# Antibody mutations against a recombinase-like domain-containing protein

The target is a recombinase-like domain-containing protein from Alphaproteobacteria.

Target sequence: MKKPFIPYNETHQTRCREPDPYENLIGDALEAAFARGATTLGGILPVLVERDIPAPDGGAWSEASLAAELARLAA

Starting antibody Fv, numbered sequentially along each chain: VH: EVQLVESGGGLVQPGGSLRLSCAASGFTNGFGIMHWVRQAPGKGLEWVASIFLVFGLTSYADSVKGRFTISADTSKNTAYLQMNSLRAEDTAVYYCARDIFRISPSPSDASYIAYWGQGTLVTVSS VL: DIQMTQSPSSLSASVGDRVTITCRASQSVADELAWYQQKPGKAPKLLIYSVTKLASGVPSRFSGSRSGTDFTLTISSLQPEDFATYYCQQSYIYITFGQGTKVEIK

Predicted complex (target, then binder):
Amino acid sequence: MKKPFIPYNETHQTRCREPDPYENLIGDALEAAFARGATTLGGILPVLVERDIPAPDGGAWSEASLAAELARLAA
Amino acid sequence: EVQLVESGGGLVQPGGSLRLSCAASGFTNGFGIMHWVRQAPGKGLEWVASIFLVFGLTSYADSVKGRFTISADTSKNTAYLQMNSLRAEDTAVYYCARDIFRISPSPSDASYIAYWGQGTLVTVSS
Amino acid sequence: DIQMTQSPSSLSASVGDRVTITCRASQSVADELAWYQQKPGKAPKLLIYSVTKLASGVPSRFSGSRSGTDFTLTISSLQPEDFATYYCQQSYIYITFGQGTKVEIK
Repeated sequence: MKKPFIPYNETHQTRCREPDPYENLIGDALEAAFARGATTLGGILPVLVERDIPAPDGGAWSEASLAAELARLAA
Repeated sequence: EVQLVESGGGLVQPGGSLRLSCAASGFTNGFGIMHWVRQAPGKGLEWVASIFLVFGLTSYADSVKGRFTISADTSKNTAYLQMNSLRAEDTAVYYCARDIFRISPSPSDASYIAYWGQGTLVTVSS
Repeated sequence: DIQMTQSPSSLSASVGDRVTITCRASQSVADELAWYQQKPGKAPKLLIYSVTKLASGVPSRFSGSRSGTDFTLTISSLQPEDFATYYCQQSYIYITFGQGTKVEIK
């Protein structure tokens, strides 16, 4: 059974929004990154690439686009 | 202005416990990755643990796994390091540190560990 | 674990000298390599991230480069405020620092 990725700051995750498969992929990649100690923004980025997870616009990740996406998920 | 202030260091006997705090100010919320890095007297830097604040994800160096626990209270903008079963080789200045990027959607070239506190000394000695 | 081997462990130099410090990774670290400066009694200060990118406020006399798994920090013209200890750091798998290189006044 797959659980939706819900950020630690959970105050708004359950409102009118269904779990997003893309957000679950990002969450799984973050968990994998921390499991191997890749715990900086630059260290997380390769984990997303290795898992073939594209940036939200369908293109390549940058540290800026990763920071923006993580900020969106934290909101 | 961004500030990180460590506290909770002191003298403790081997096998003892100590809890370090890192109070952050100038950040908008618990977003970001917080790290603990230590430096034994006269020695180099050693990474200890990391936490992705808002997601609660943690990672530890092998030397501290099972003994140290990193945690955070995002409502207080504070990270903690609970240190149990302390050994003489844990004697060090402990720095808290944080990645540069902000919760704000305008991260310029985000960098690795850019913000550091002043450090707090932990001495483990009989 | 990825080991970061710095050389030299120390060096003596004069103001105006070109200084190079090398850090070798035991395996690929992709672009996840940073350089820090630390003065006695102070916290480290980020100089270079992503191998070559200058951190904000860092003078352009500092530069970073790579050849395979060998990374180099260069100070093109040493200044009095540059006497410090320098560390490389990888963050590809865990976070590992080099042993440090102390740059002393000659």

The structures and binding effects described here, however plausible, are computed rather than measured.

## CDR-H2 and its neighbouring loops

Mutant 1, heavy-chain F55H/D99P, ranks lower than the starting design, which remains the running best. In CDR-H2, F55 lies against target F5, P7, L30, L73 and A74, whereas the smaller, more polar histidine keeps only F5 and L73. In CDR-H3, proline loses the hydrogen bond that D99 makes to the backbone of target L41. Either loss could account for the decline.

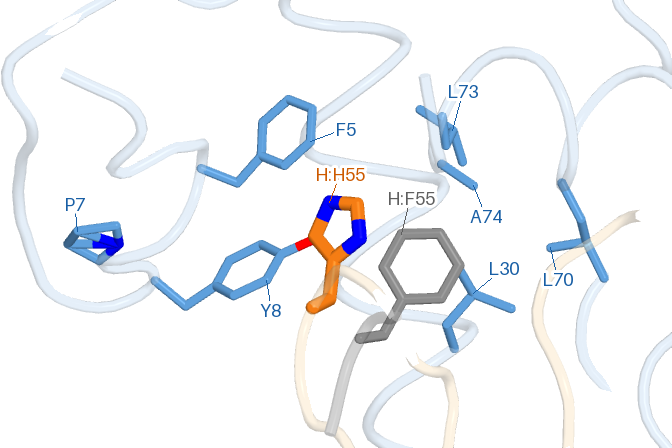
Heavy-chain F55H near target F5, L30 and L73, with the old side chain gray, the new one orange and target residues blue. The close-ups each come from a single predicted structure, whose polar contacts are dashed; the text follows the consensus of the predictions, so the two can differ.

Mutant 2 carries heavy-chain L57S/I103K and is predicted to bind worse. L57 in CDR-H2 covers target L30, E31 and F34 along a helix. Serine hydrogen-bonds to E31 and still meets F34 but leaves L30, suggesting that a polar bond poorly replaces hydrophobic cover here. The CDR-H3 mutation, which removes a faint contact with target A71, may also contribute.

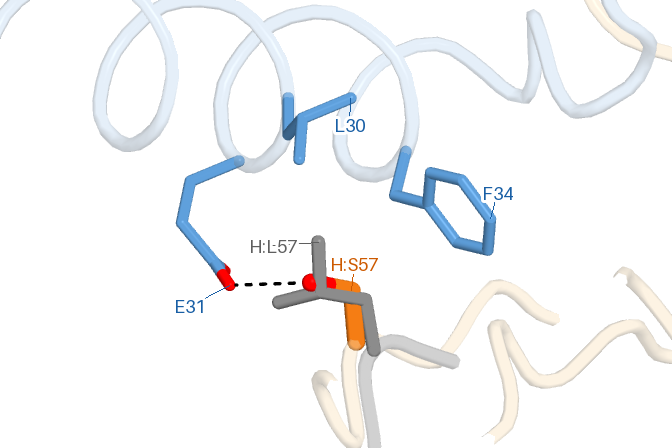
Heavy-chain L57S beside target L30, E31 and F34.

With heavy-chain F52Y/A110R, mutant 3 is inferior by the score. The ring of F52 in CDR-H2 sits among target F34, I44 and L70. Tyrosine loses I44, perhaps because its hydroxyl is awkward in such nonpolar surroundings. In CDR-H3, A110 only grazes target E63, and arginine finds no lasting partner despite its complementary charge.

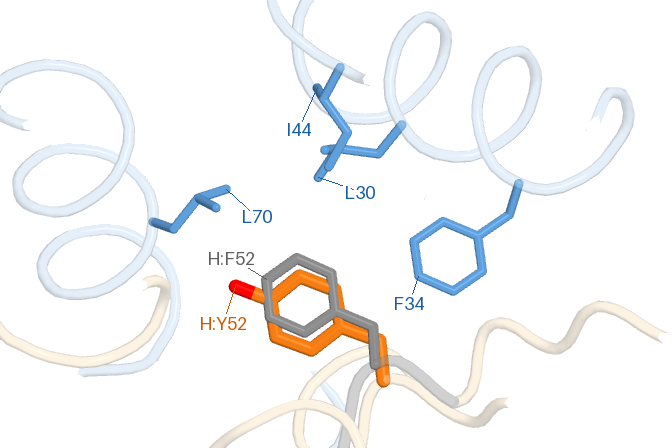
Heavy-chain F52Y among target F34, I44 and L70.

Mutant 4, heavy-chain S50D/V54L, ranks far lower. Both sites belong to CDR-H2: S50 hydrogen-bonds to target T39, while V54 touches target A74 and bonds through its backbone to that of Y8 and N9. The mutant cannot be placed reliably on the target, so its contacts are unknown. A charge pressed against T39 is a plausible cause, though this pairing cannot establish it.

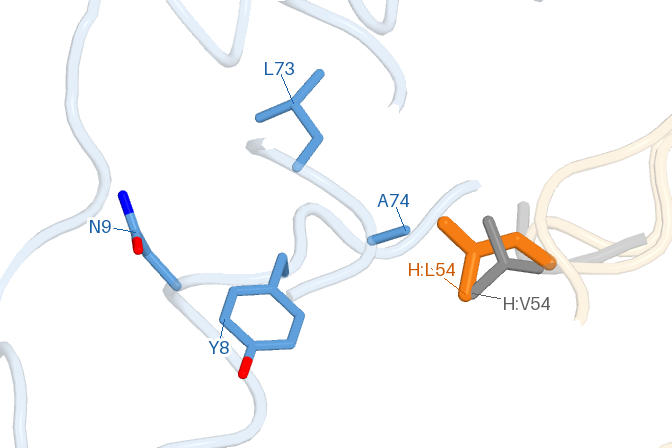
Heavy-chain V54L with target Y8, N9 and A74.

Heavy-chain I33F/F55L, mutant 5, is predicted to bind much worse. I33 in CDR-H1 fits against target F34, T39 and T40, where a phenyl ring may be too bulky. Leucine at heavy-chain 55 remains hydrophobic but lacks the broad ring that spans target L30 and L73. No dependable complex emerges to test either explanation.

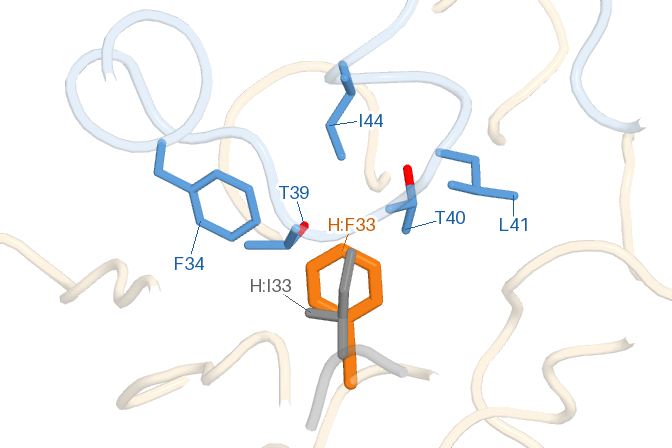
Heavy-chain I33F next to target F34, T39 and T40.

## The light-chain loops alongside CDR-H2

Mutant 6 combines heavy-chain F52N with light-chain Y94E and is far inferior by the score. Asparagine puts a polar amide where a ring meets the target's hydrophobic patch. Y94 in CDR-L3 rests on target R36 and G37 and forms backbone hydrogen bonds with them. Glutamate could in principle keep those bonds but offers less packing surface; the new arrangement is too uncertain to tell.

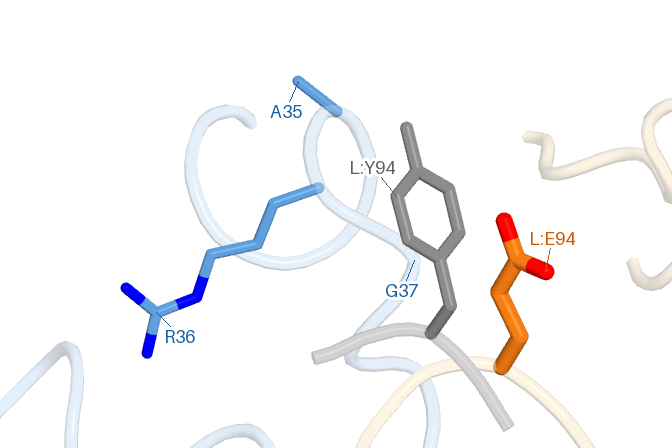
Light-chain Y94E beside target A35, R36 and G37.

Mutant 7, heavy-chain S50D with light-chain Y94L, ranks far below the running best. Leucine removes the aromatic ring beside target R36, and aspartate again replaces the hydroxyl bonded to target T39. Neither S50D mutant yields a credible binding mode, which casts suspicion on the aspartate without isolating it.

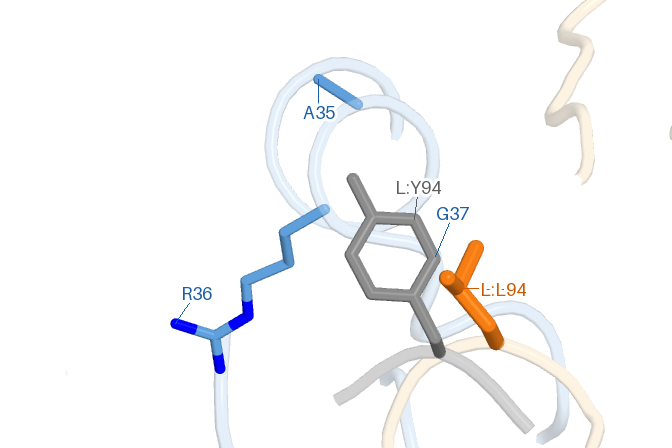
Light-chain Y94L beside target A35, R36 and G37.

For mutant 8, heavy-chain L57I with light-chain E32Y, predicted binding is much worse. Isoleucine branches closer to the backbone than leucine and may fit poorly against target L30, E31 and F34. E32 in CDR-L1 lies close to target G42, G43 and P46, where tyrosine may lack room. Without a trustworthy placement, both ideas remain conjecture.

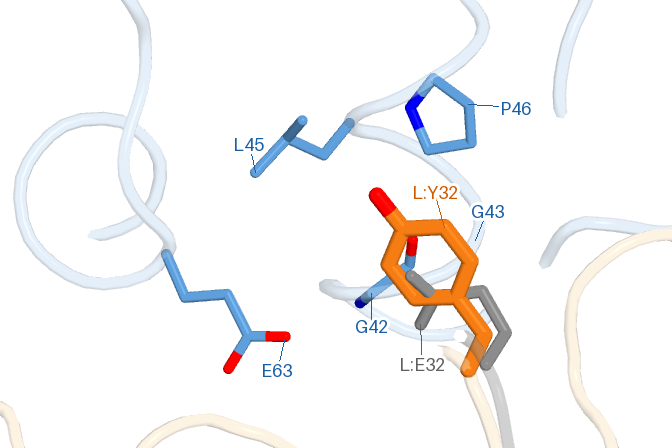
Light-chain E32Y near target G42, G43 and P46.

## Across the heavy-chain loops

Mutant 9, heavy-chain F31L/S50H, ranks far lower. In the running best, F31 of CDR-H1 touches target A71, and the small S50 sits directly against target T39. Histidine could crowd that threonine and break the hydrogen bond. The mutant has no well-defined binding geometry, however, and the two effects cannot be separated here.

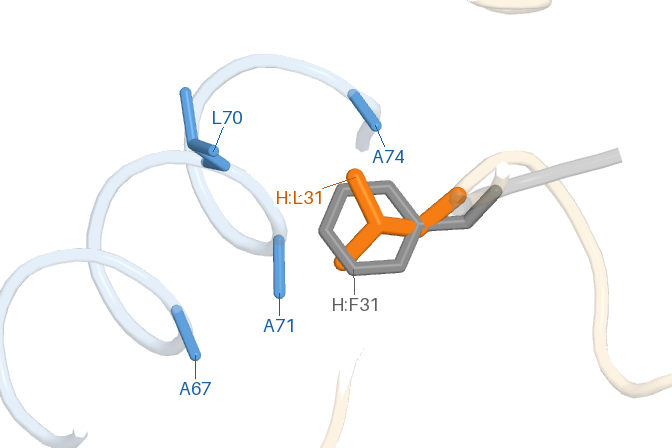
Heavy-chain F31L near target A67, L70 and A71.

Heavy-chain F31H/I33W makes mutant 10 greatly inferior by the score. Histidine adds polarity beside target A71, and tryptophan needs much more space than isoleucine beside target F34, T39 and T40. As with I33F, the complex is unresolved, consistent with limited room at heavy-chain 33.

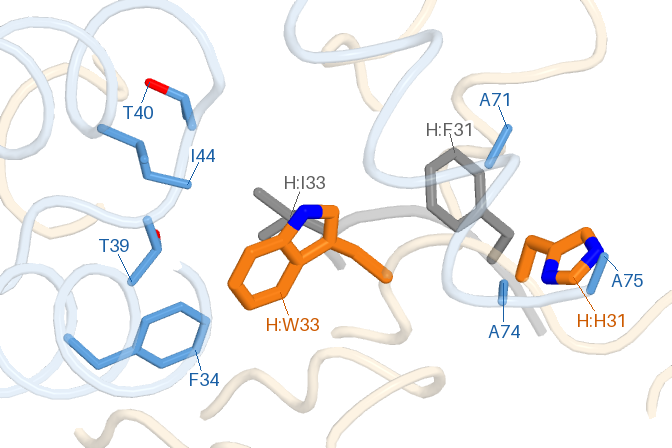
Heavy-chain F31H/I33W with target F34, T39, T40 and A71.

Mutant 11 introduces heavy-chain F52G/P107M and is predicted to bind far worse. Glycine removes the whole side chain that meets target F34, I44 and L70, probably leaving a cavity, although no reliable structure shows this. P107 has no stable target contact, but replacing it could alter the shape of CDR-H3.

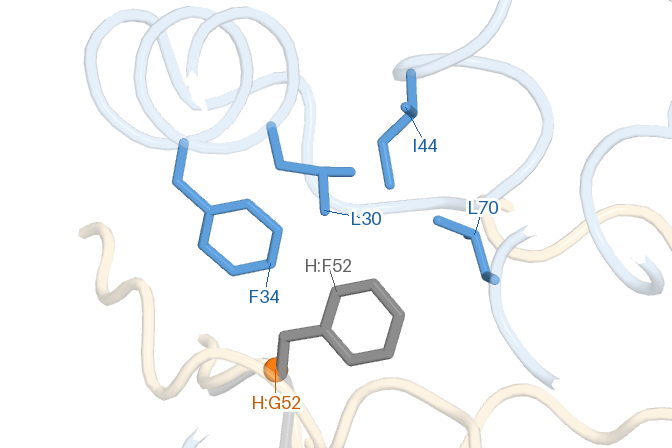
Heavy-chain F52G, laid onto the earlier design's pose, with target F34, I44 and L70.

Mutant 12, heavy-chain F101V with light-chain I93W, ranks higher and becomes the running best. In CDR-H3, valine keeps the contact with target A67 but gives up L41, against which heavy-chain D99 now packs. In CDR-L3, where isoleucine only brushes target R36 and G37, tryptophan settles against R36, as does light-chain Y92. Aromatic rings suit arginine's flat, charged group, which may explain the gain, but either mutation could be responsible. The gain comes despite lost heavy-chain contacts between V54 and target Y8 and between F55 and target A74.

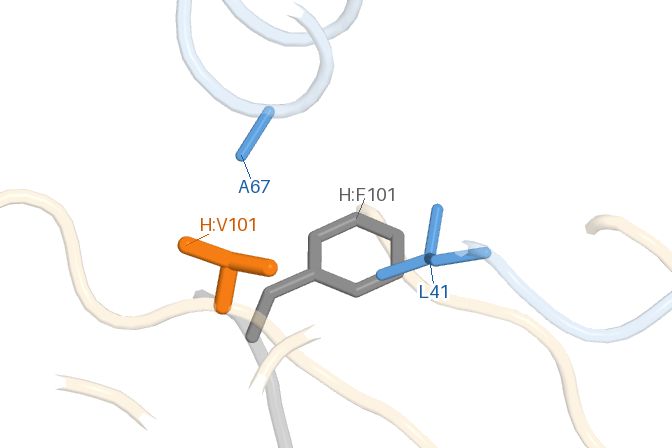
Heavy-chain F101V beside target L41 and A67.

Adding heavy-chain F31L/S111E gives mutant 13, which is superior by the score, so both mutations are carried forward. By now F31 only skims target A67 and A71, and leucine makes no persistent contact. Neither does serine or glutamate at 111 in CDR-H3, so the contacts do not explain the improvement. Tolerance of F31L here does point to S50H as the likelier problem in mutant 9, although the backgrounds differ.

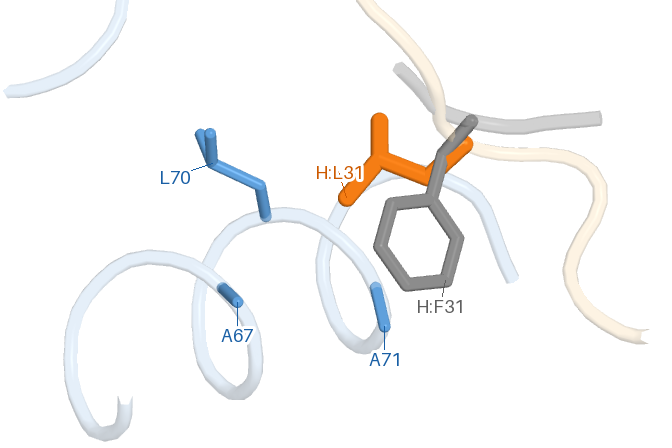
Heavy-chain F31L with target A67, L70 and A71.

## The hydrophobic patch and the interface rim

Mutant 14 pairs heavy-chain F52W with light-chain S50K and ranks far below mutant 13. Tryptophan reaches target L30 and I44 as well as F34 and L70, and the CDR-L2 lysine turns a marginal contact with target E63 into a salt bridge. Yet the antibody shifts, parting heavy-chain S50 from target T39 and heavy-chain H35 from target T40. Those losses appear to outweigh the local gains, even with a new hydrogen bond from light-chain E32 to target T40.

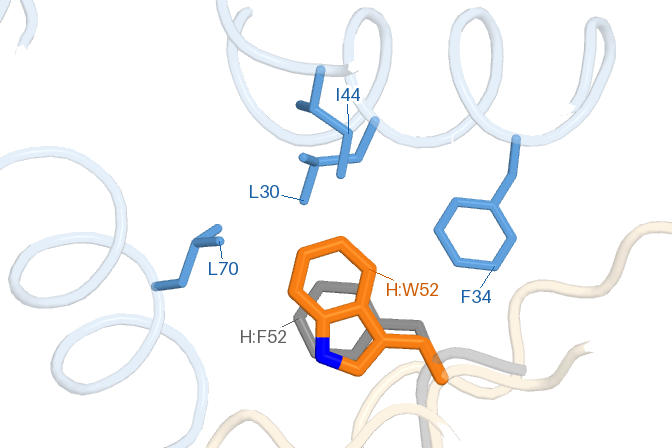
Heavy-chain F52W among target L30, F34, I44 and L70.

Mutant 15, heavy-chain V54L/S104G, is predicted to bind better and takes over as the running best. Leucine keeps valine's contact with target A74, while neighbouring heavy-chain F55 gains target G27. Position 104 in CDR-H3 has no consistent target contact before or after. Improved seating of CDR-H2 or greater freedom in CDR-H3 could be responsible. The result also suggests that S50D was the main liability in mutant 4.

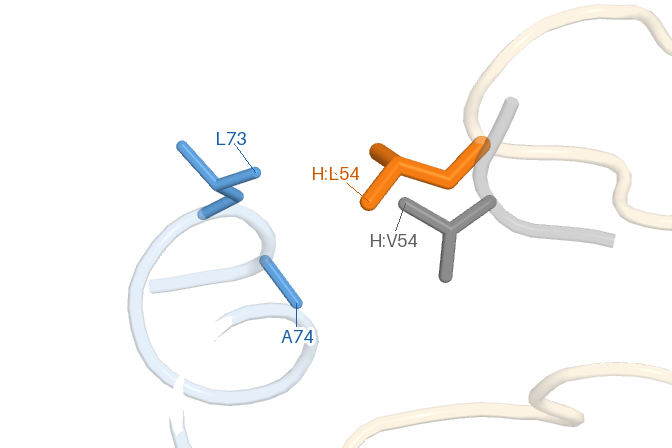
Heavy-chain V54L beside target L73 and A74.

With heavy-chain G32A/D99Q, mutant 16 is far inferior to mutant 15 by the score. Position 32 in CDR-H1 engages the target in neither form. D99 lightly touches target L41, and glutamine adds only glancing contacts with T39 and T40. The antibody moves, and heavy-chain F55, V101 and Y112 lose target G27, A64 and L41, respectively. The larger residues may disturb the loops that position these side chains.

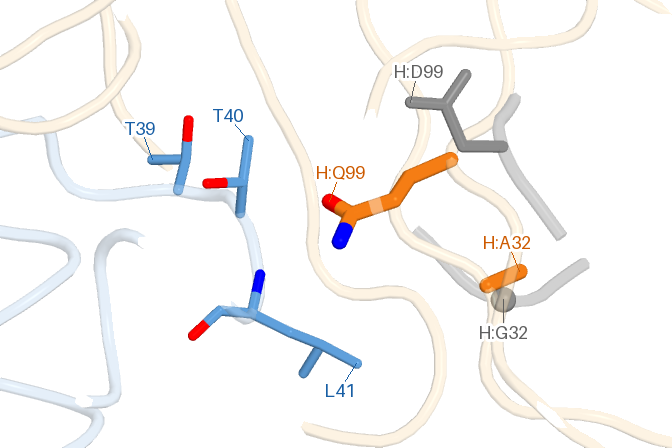
Heavy-chain G32A/D99Q near target T39, T40 and L41, with the old binder laid onto the new pose.

Mutant 17, heavy-chain L57A/R102S, ranks much lower. Alanine retains target F34 but no longer reaches L30 or E31, while position 102 in CDR-H3 has no steady partner either way. The binding orientation changes, costing the salt bridge from light-chain K53 to target E63 and a hydrogen bond from light-chain Y92 to target R36. New contacts with target L73 and G37 apparently do not compensate.

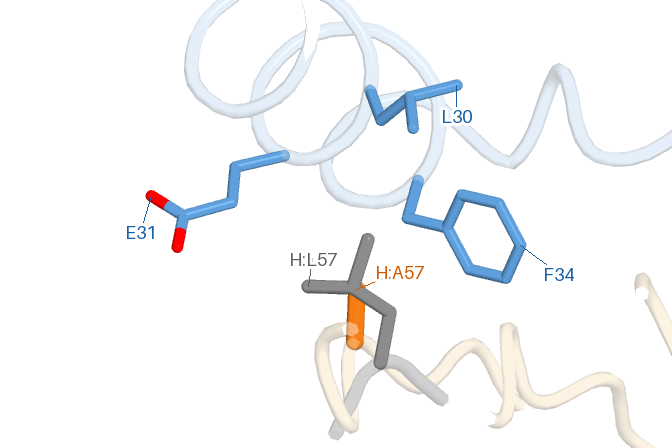
Heavy-chain L57A beside target L30, E31 and F34.

Heavy-chain G30K/L57A, mutant 18, is predicted to bind far worse. The CDR-H1 lysine just reaches target A74, where glycine has no contact. This time alanine keeps target L30, E31 and F34, but the antibody is displaced: heavy-chain L31 gains target L70 and A71, while heavy-chain H35 and S50 lose target T39. Both L57A mutants shift, suggesting that leucine's length helps set the spacing of the interface.

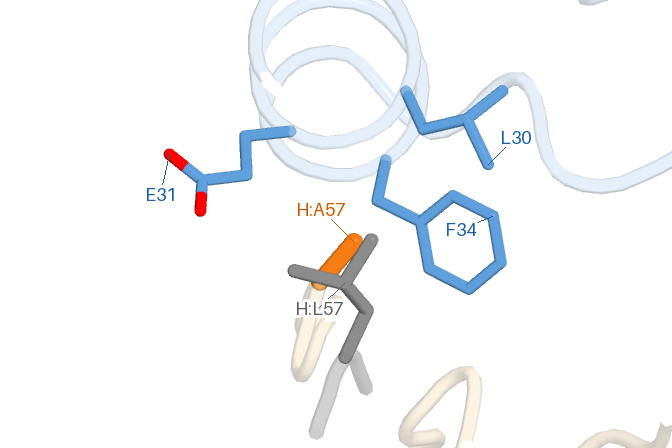
Heavy-chain L57A with target L30, E31 and F34.

## The whole interface

The overall best is mutant 15, which ranks far higher than the starting design and has a confidently predicted interface. It carries heavy-chain F31L/V54L/F101V/S104G/S111E and light-chain I93W.

Final sequence: VH: EVQLVESGGGLVQPGGSLRLSCAASGFTNGLGIMHWVRQAPGKGLEWVASIFLLFGLTSYADSVKGRFTISADTSKNTAYLQMNSLRAEDTAVYYCARDIVRIGPSPSDAEYIAYWGQGTLVTVSS VL: DIQMTQSPSSLSASVGDRVTITCRASQSVADELAWYQQKPGKAPKLLIYSVTKLASGVPSRFSGSRSGTDFTLTISSLQPEDFATYYCQQSYWYITFGQGTKVEIK

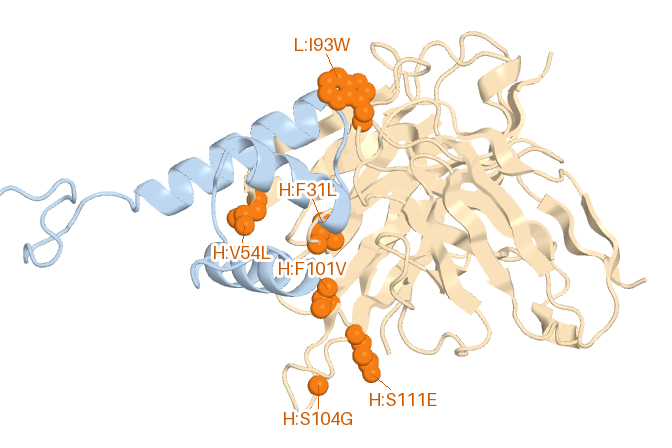
The final complex, with the target pale blue, the antibody pale orange and side chains that differ from the start as orange spheres.

The predictions favor a closely fitted hydrophobic CDR-H2 against the target's helices. On the heavy chain, this means phenylalanine at 52 for target L30, F34 and L70, phenylalanine at 55 for G27, L30 and L73, leucine at 57 for L30, E31 and F34, and an aliphatic residue at 54 for A74.

They also favor small hydroxyl side chains opposite the target's loop threonines: heavy-chain S50 bonds to T39 and light-chain S91 to T40, with heavy-chain I33 and H35 packed nearby. Aromatic light-chain Y92, W93 and Y94 gather around target R36. A compact heavy-chain V101 suits target A64 and A67, heavy-chain Y112 covers target L41, and light-chain K53 supplies a positive charge for target E63.

The predictions disfavor charge or bulk at heavy-chain 50, aromatic rings at 33, and the tested replacements at 52, 55, 57 and 99, as well as those at light-chain 32 and 94. Because every mutant carries paired mutations, these preferences are inferences. Above all, the modelled results argue against gaining a local contact at the cost of moving the antibody off target T39 and its neighbours.